Biochemist: The site on this bacterial endonuclease mixes hydrophobic side chains, charged arginines and a loop with exposed backbone. How does a nanobody cover the greasy parts while finding partners for the polar ones?

The target sequence is: MTWHLYILRCCDGSLYTGIARDLQRRLHEHNHGARGARYTRSRRPVCLAYSERFESHGEALRREHQVKRMRREQKLALIRNPGLG

The starting nanobody is: QVQLVESGGGLVQAGGSLRLSCAASGRDFEYYFMAWFRQAPGKEREFVAAVSSDGITLYADSVKGRFTISRDNAKNTVFLQMNSLKPEDTAVYYCAASLGGFRFSPNDPEDYWGQGTQVTVSS

Co-folded model of the target and the binder:
């Protein structure tokens, strides 16, 4: 069972962290309609900046907590590390 | 699901140029990060260039200043303009797509890869 930790870049340049099972559907929700988060709805359009896959909900939640505590420069370092995953 | 088809490879003399294209099929192309990787015989597949869903580009040091990645979301297409080619650029070039940011995995069922196109640079 796959869970994703993700970071969005919002229109104002801010970064939003979340988790989802179906990342593609969640990205659509953040940009369209009423199912997105309040934070991102007011800052549309948003784009995917980063994601990590996990095999369990608990691992994804733990990682989400870690990432939300990161400073902006630490999040940007995650985002700008291209390569084979 | 996404399918990727590369084109534009071939034989070129050192110092020359080639333009690779990658046609993507599937929905929501605009949300995908797109990349080019390459693999020479006997070597590991290596990162070349990537472009984010919102147009941020990254390049491997070995190609910076010579290669340019771009995307056309209206045509679901990604391009790699390769200038000042060197024999060391000889490889099979692969297009990749991911919702996972700038990380692309050949073993991830949610990441997609094309079949590759051969680029050969003669000295």
């Amino acid at each position: 069972m796959t869970w994703h930790l993700y970071i969005l870049r919002c229109c104002d340049g801010s970064l939003y962290t979340g988790i989802a099972r179906d990342l593609q559907r969640r990205l659509h929700e953040h940009n369209h309609g009423a199912r997105g988060a309040r934070y991102t709805r007011s800052r549309r359009p948003v784009c995917l900046a980063y994601s990590e896959r996990f095999e369990s909900h608990g691992e994804a939640l733990r990682r989400e907590h870690q990432v939300k505590r990161m400073r902006r420069e630490q999040k940007l370092a995650l985002i700008r590390n291209p390569g084979l995953g | 699901q996404v399918q990727l088809v590369e084109s534009g490879g071939g034989l070129v003399q050192a110092g020359g140029s080639l333009r690779l294209s990658c046609a993507a099929s599937g929905r929501d192309f605009e949300y995908y990060f797109m990349a080019w990787f390459r693999q020479a015989p006997g070597k590991e597949r290596e990162f070349v260039a990537a472009v984010s869903s919102d147009g941020i580009t990254l390049y491997a040091d070995s190609v910076k200043g010579r290669f340019t990645i771009s995307r056309d979301n209206a045509k679901n297409t990604v391009f790699l303009q390769m200038n000042s080619l060197k024999p060391e650029d000889t490889a099979v070039y692969y297009c990749a797509a991911s919702l996972g940011g700038f990380r692309f995995s050949p073993n991830d069922p949610e990441d997609y890869w094309g079949q590759g196109t051969q680029v050969t640079v003669s000295s």

Structural biologist: Every structure and binding effect here is computed, not measured. At the start, binder F33 rests on target strand residues L48 and A49, while the binder's framework aromatics and CDR3 meet the target's C-terminal loop. Binder D54 and D108 pair with target R9 and R53. Each round modifies the working design, meaning the best so far.

Biochemist: If G100->L were built, would it bind better than the starting nanobody?

Structural biologist: Probably not; it is predicted to fall short. This CDR3 glycine only grazes target L48, Y50 and S51. With leucine the binder has no reliable placement, and those faint contacts don't explain why.

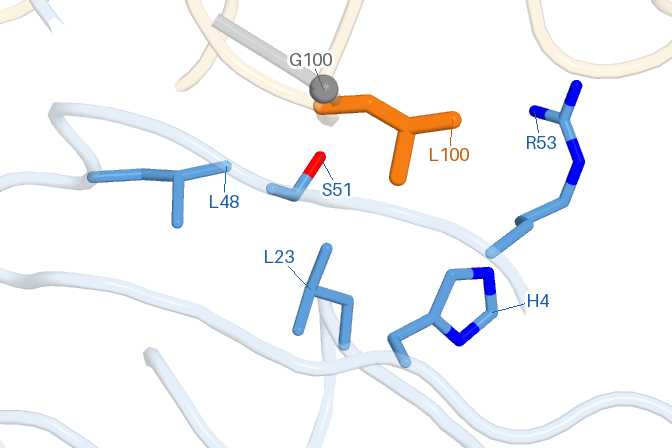
G100->L is shown near target L48, S51 and R53, with the old side chain gray, the new one orange and target residues blue. These views use one predicted model apiece and draw its polar contacts as dashes; the text counts only contacts that most of the models share.

Biochemist: Is E110->I a gain or a loss?

Structural biologist: A predicted loss. E110 in CDR3 hydrogen-bonds to target H4, which an isoleucine side chain cannot do. The variant's pose is uncertain, so blaming that bond is an inference.

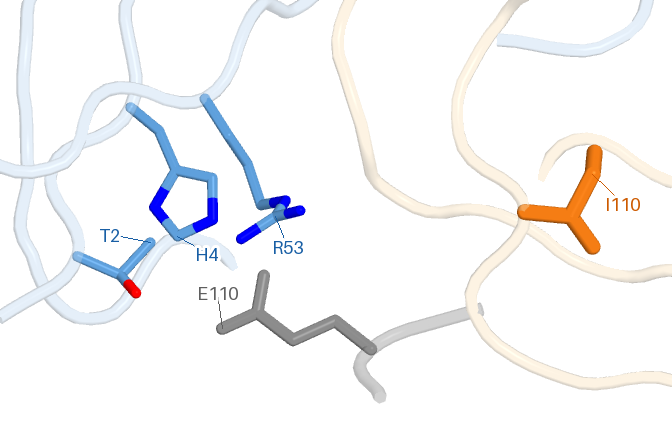
E110->I is overlaid on the earlier design's pose, beside target T2, H4 and R53.

Biochemist: In what direction, if any, would G100->R move binding?

Structural biologist: It is expected to stay put. The arginine hydrogen-bonds to the backbone of target G85, binder L99 gains packing against target L48, and binder E110 forms a salt bridge with target R53. Binder R103 and D108 lose packing against target G83 and R53, respectively, perhaps cancelling the benefit. Glycine stays.

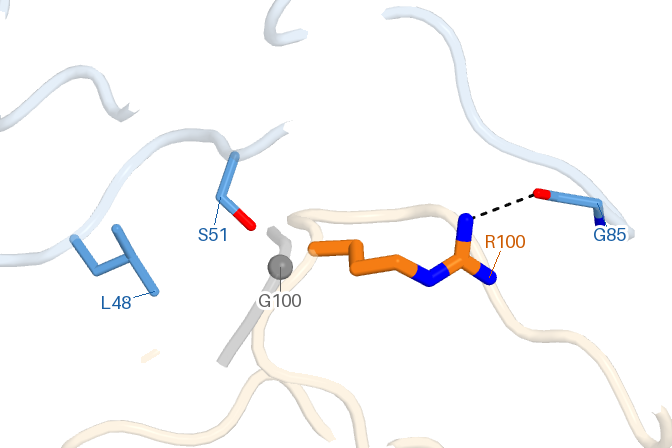
G100->R appears with target L48, S51 and G85.

Biochemist: Would L58->K compromise the binder's hold?

Structural biologist: Yes, the modelled hold weakens. L58 in CDR2 lies against target R80 and P82. Lysine would bring a positive charge beside that arginine, so repulsion is plausible, though no dependable pose confirms it.

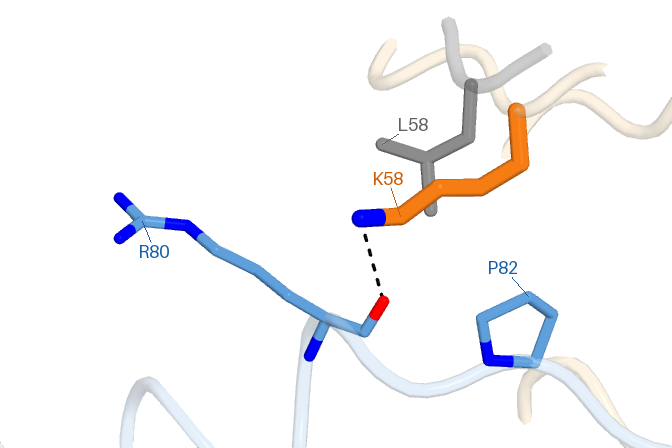
L58->K is drawn beside target R80 and P82.

Biochemist: Up, down or flat after D28->Y/F33->W/G100->S?

Structural biologist: Down, by prediction. In CDR1, D28 brushes target Q24 and F33 covers target L48 and A49, while G100 in CDR3 skims the same strand. Tryptophan may be too bulky there, but the variant's placement is unclear and no swap can be singled out.

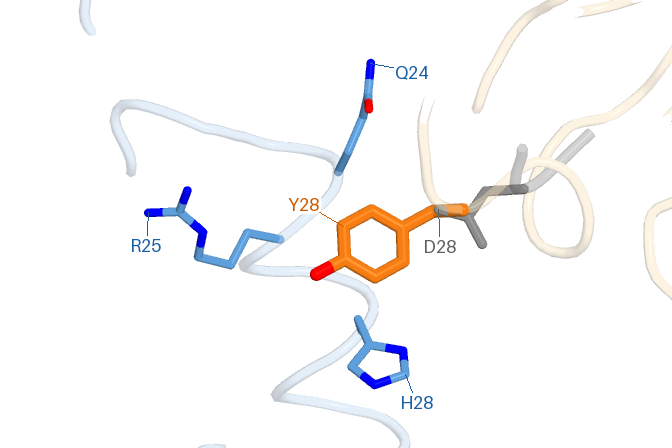
D28->Y is shown with target Q24, R25 and H28.

Biochemist: Would a Y31->F/D54->N/R103->S variant beat the working design?

Structural biologist: Probably not; it is computed to bind less well, with no settled pose. Binder Y31 lightly touches target L27, H28 and H32, D54 pairs with target R9, and R103 hydrogen-bonds to the target backbone at N81 and L84. A hydroxyl and two charges go together, and any could matter.

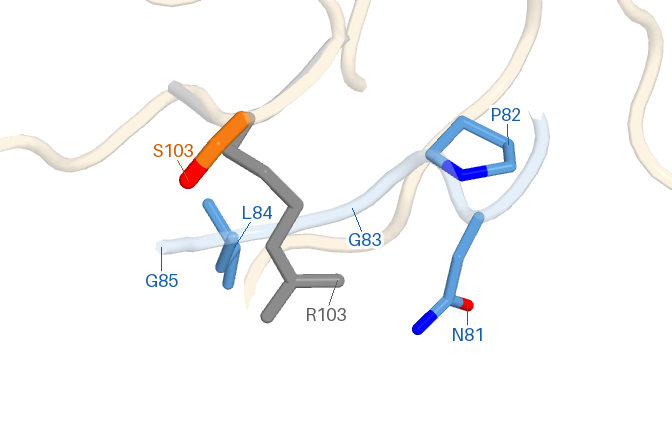
R103->S is overlaid on the earlier design's pose, along target N81 to G85.

Biochemist: Do you read G100->D as a gain or a loss?

Structural biologist: Seemingly a loss, in the prediction. Glycine's light contact with the target strand gives way to an uncertain arrangement. Arginine is tolerated here, so size alone is no explanation; a carboxylate may be costly to bury.

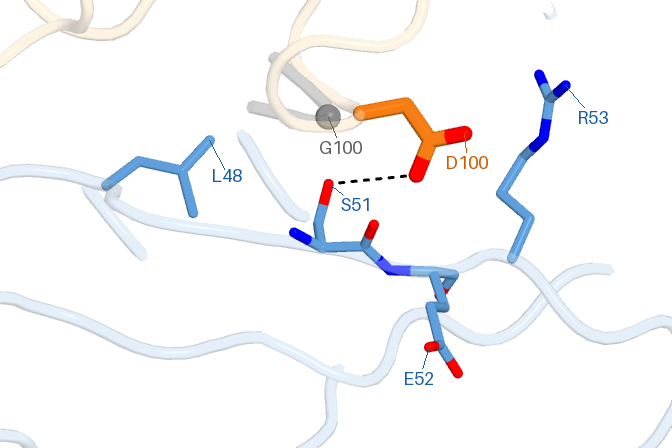
G100->D appears near target L48, S51, E52 and R53.

Biochemist: Which way would R103->H move binding?

Structural biologist: Downward, as modelled. Besides its backbone hydrogen bonds, this CDR3 arginine lies along target P82, G83 and G85. Histidine is shorter and mostly neutral, so it may not reach the same partners, although its own contacts are unresolved.

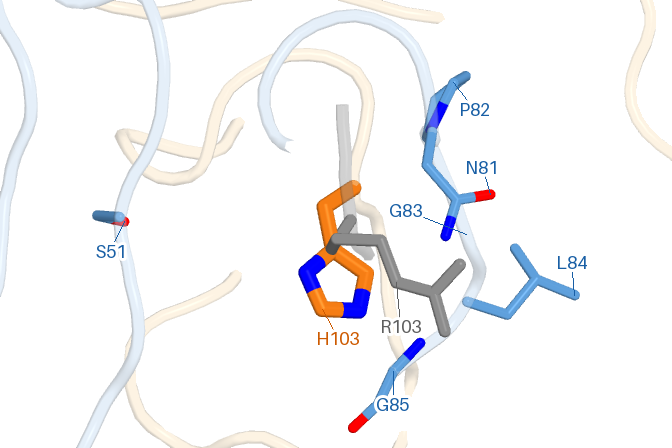
R103->H is drawn with target S51 and N81 to G85.

Biochemist: Would D54->H/I56->F/F104->L loosen the hold?

Structural biologist: Yes, that is the prediction. In CDR2, the acid facing target R9 goes, and I56, which just reaches R9, grows bulkier. Binder F104 bonds to target G83 and G85 through its backbone, which leucine could in principle preserve. Without a trustworthy pose, the cause stays open.

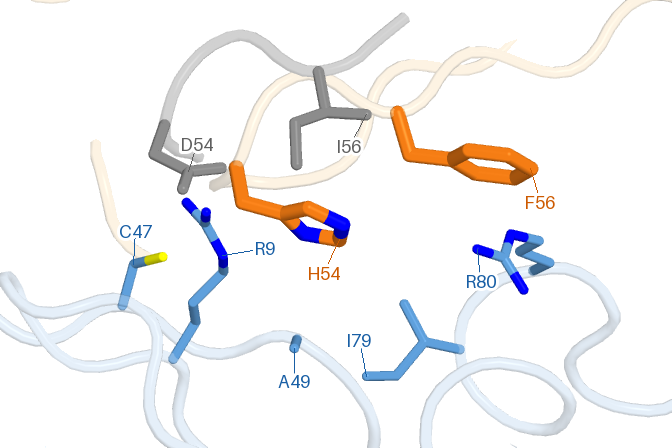
D54->H/I56->F is shown near target R9, C47 and R80.

Biochemist: And Y31->L/Y32->E/S53->Y: up, down or flat?

Structural biologist: Predicted binding goes down. All three make marginal contact: binder Y31 around target L27, Y32 at target Q24, and S53 at target C47 and L48. The variant finds no convincing position, and these contacts offer little explanation.

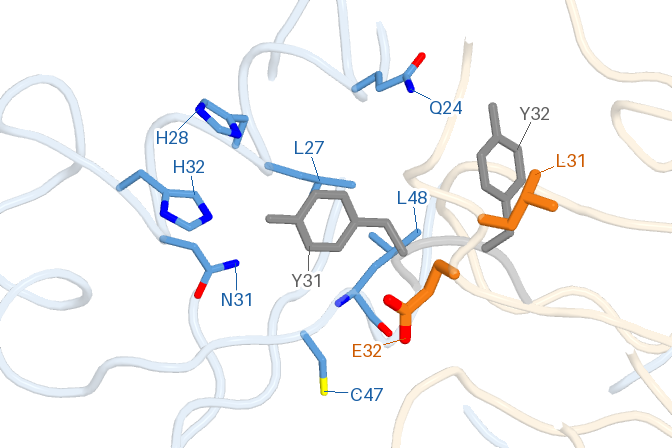
Y31->L/Y32->E is overlaid on the earlier design's pose, near target Q24, L27 and H28.

Biochemist: Would D54->N alone outdo the working design?

Structural biologist: Probably not; it is expected to fall short. Binder D54 forms a salt bridge with target R9 and rests against C47. Asparagine has nearly the same shape but is neutral, so the charge seems to matter, though the new geometry is uncertain.

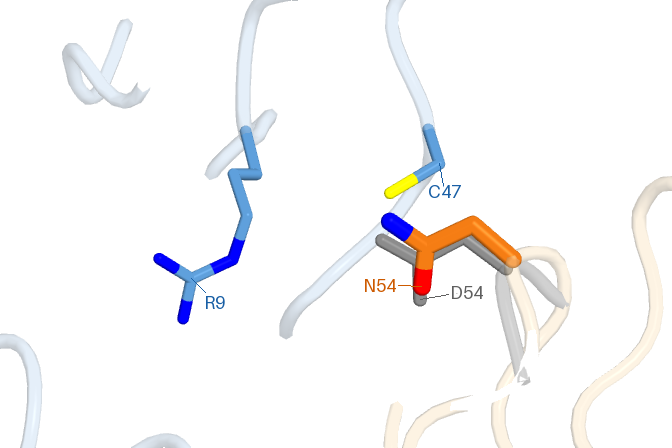
D54->N appears beside target R9 and C47.

Biochemist: Is R103->Y a gain or a loss, in your view?

Structural biologist: A computed loss, with no clear binding pose. Tyrosine offers a packing surface, but its hydroxyl probably cannot reproduce arginine's hydrogen bonding to the backbone of target N81 and L84.

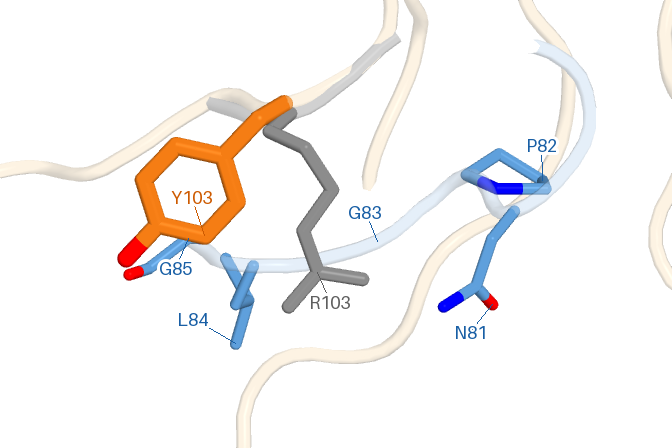
R103->Y is overlaid on the earlier design's pose, beside target N81 to G85.

Biochemist: Where, if anywhere, would L58->E take binding?

Structural biologist: Upward, the prediction says. Glutamate keeps leucine's contact with target P82 and turns the packing against target R80 into a salt bridge. Binder F47 also gains packing against target G83, and E110 against target R53. Given lysine's loss here, charge complementarity is the likely reason. E58 enters the working design.

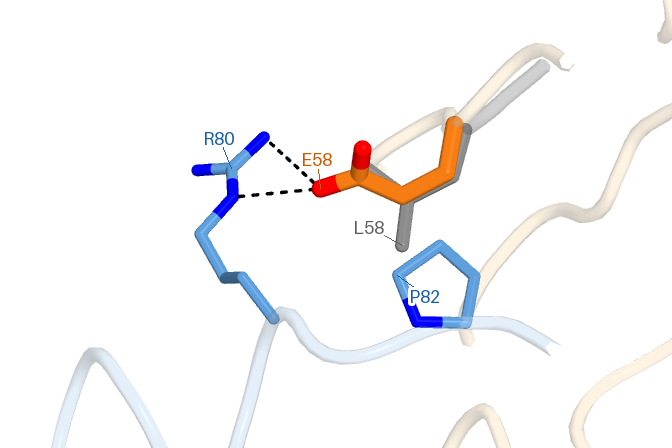
L58->E is drawn with target R80 and P82.

Biochemist: Would S53->G/G100->R/P106->E compromise that design's hold?

Structural biologist: Unlikely; the modelled hold tightens greatly. In the E58 design, binder S53 hydrogen-bonds to the backbone of target L48, and G100 pairs backbone to backbone with target S51. Afterward, G53 has no steady contact, while R100 keeps the S51 bond and adds one to the backbone of target G85. Binder position 106 only grazes target L84 either way.

Elsewhere, binder L99 gains packing against target L23, D108 loses its packing against target R53, and E110 loses its bond to target H4. G100->R alone is neutral in the starting design, so it cannot simply take the credit. All three swaps carry forward.

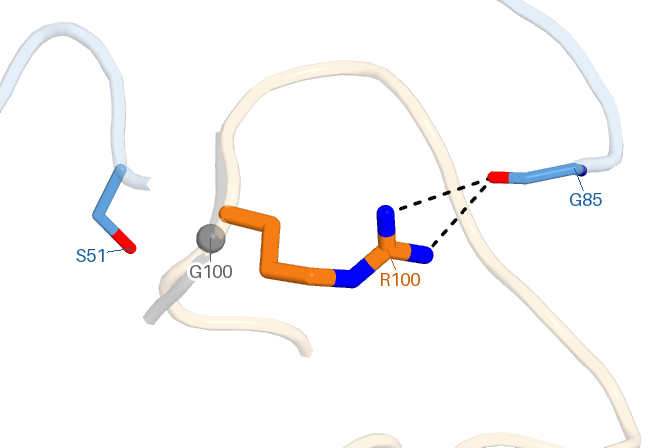
G100->R is shown with target S51 and G85.

Biochemist: Up, down or flat with F33->M?

Structural biologist: Flat, as computed. Methionine covers target L48 and A49 as phenylalanine does, suggesting that hydrophobic contact matters more than the ring. Binder R100 loses its backbone bond to target S51, without evident cost overall. F33 stays.

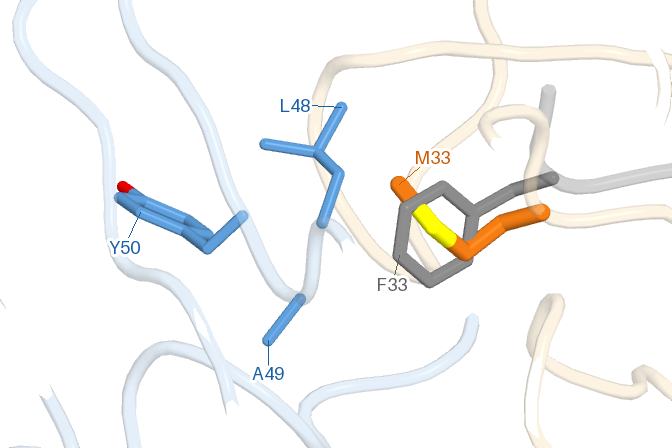
F33->M appears against target L48, A49 and Y50.

Biochemist: If R103->F were built, would it beat the working design?

Structural biologist: Probably not; it is predicted to fall far short. Binder R103 now lies against target N81, P82, G83 and G85 and hydrogen-bonds to the L84 backbone. Phenylalanine's side chain cannot donate that bond, and no reliable pose emerges. As with histidine and tyrosine, a ring seems a poor substitute for a long, flexible donor.

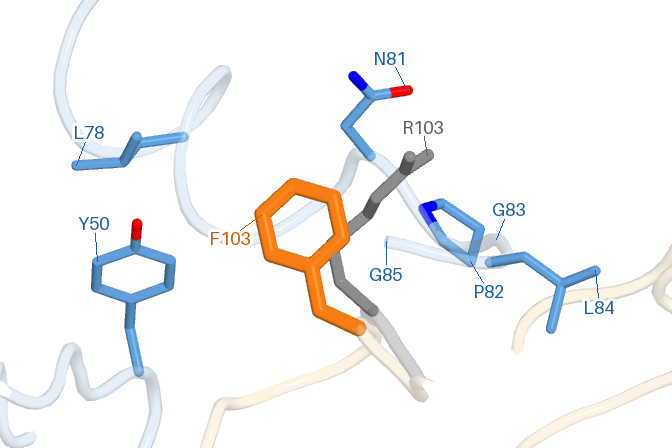
R103->F is drawn near target Y50, L78 and N81 to G85.

Biochemist: Would you call D28->S a gain or a loss?

Structural biologist: A predicted gain. Serine keeps aspartate's hydrogen bond to Q24 on the target helix while giving up the packing, and binder Y32 gains its own bond to Q24. A smaller, neutral residue may let CDR1 settle more comfortably. S28 is kept.

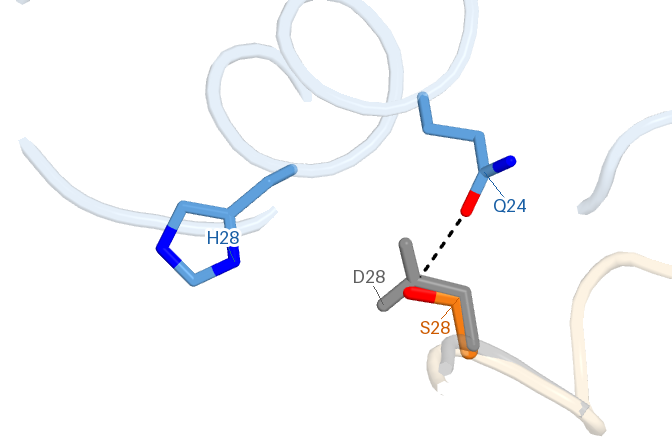
D28->S is shown beside target Q24 and H28.

Biochemist: In what direction would E58->S/L99->G/D108->E move binding?

Structural biologist: Sharply downward, by prediction. Serine removes the charge facing target R80, glycine removes the side chain nestled against target L23, Q24 and L48, and glutamate lengthens the acid paired with target R53. Each could hurt, but the pose is uncertain and this round cannot separate them.

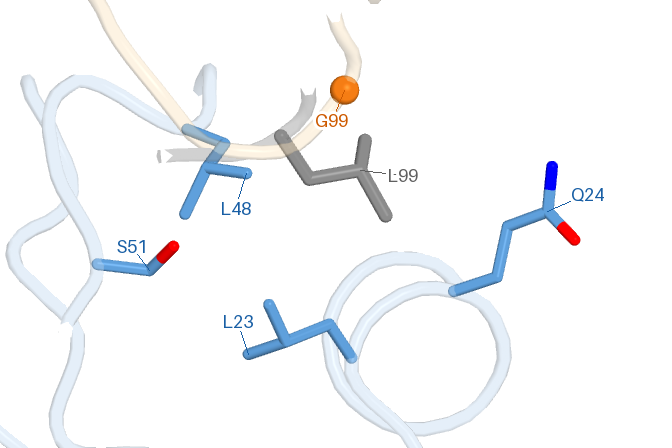
L99->G appears with target L23, Q24, L48 and S51.

Biochemist: Would R27->Y/F33->P/S105->I weaken the hold?

Structural biologist: Yes, severely, as modelled. Binder R27 and S105 scarcely reach target Q24 and G85, whereas F33 sits on target L48 and A49. Proline could shrink that contact and distort the backbone, but that is conjecture with three swaps and no credible placement.

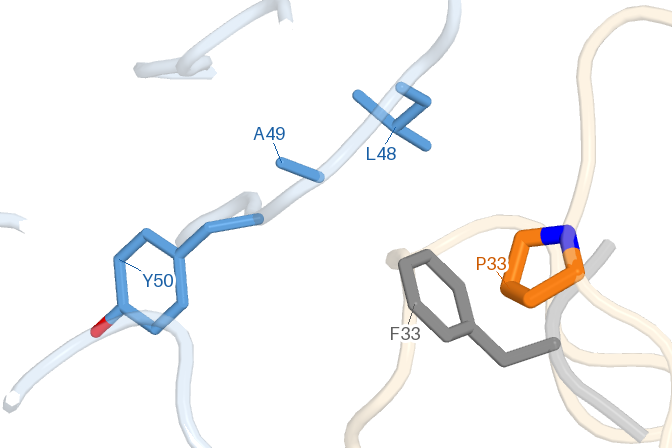
F33->P is drawn beside target L48, A49 and Y50.

Biochemist: Which design comes out best overall?

Structural biologist: The one carrying D28->S/S53->G/L58->E/G100->R/P106->E. It is predicted to bind far better than the start, with a confidently modelled interface.

Its sequence is: QVQLVESGGGLVQAGGSLRLSCAASGRSFEYYFMAWFRQAPGKEREFVAAVSGDGITEYADSVKGRFTISRDNAKNTVFLQMNSLKPEDTAVYYCAASLRGFRFSENDPEDYWGQGTQVTVSS

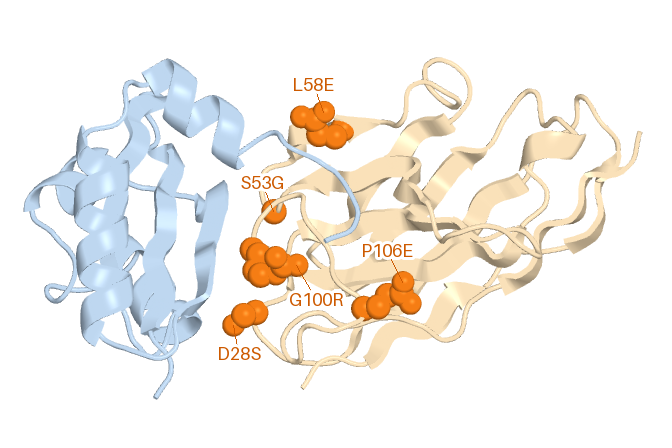
The final complex shows the target in pale blue and the binder in pale orange, with side chains that differ from the start as orange spheres.

Biochemist: So what does this target want from a binder?

Structural biologist: The predictions favor acids facing its arginines: binder D54 at target R9, E58 at target R80, and D108 and E110 at target R53. Its C-terminal loop takes hydrogen bonds from binder R100 and R103 and the backbone of F102 and F104, with framework F37, F47 and W113 packed around it. Hydrophobic side chains, phenylalanine or methionine at binder 33 and leucine at 99, cover the patch around target L48, while binder S28 and Y32 offer hydroxyls to target Q24. Binder G53, R100 and E106 are favored only as a set.

On the binder, the predictions argue against neutralizing D54, placing a positive charge at 58, putting leucine or aspartate at 100, making E110 hydrophobic, or trading R103 for a ring.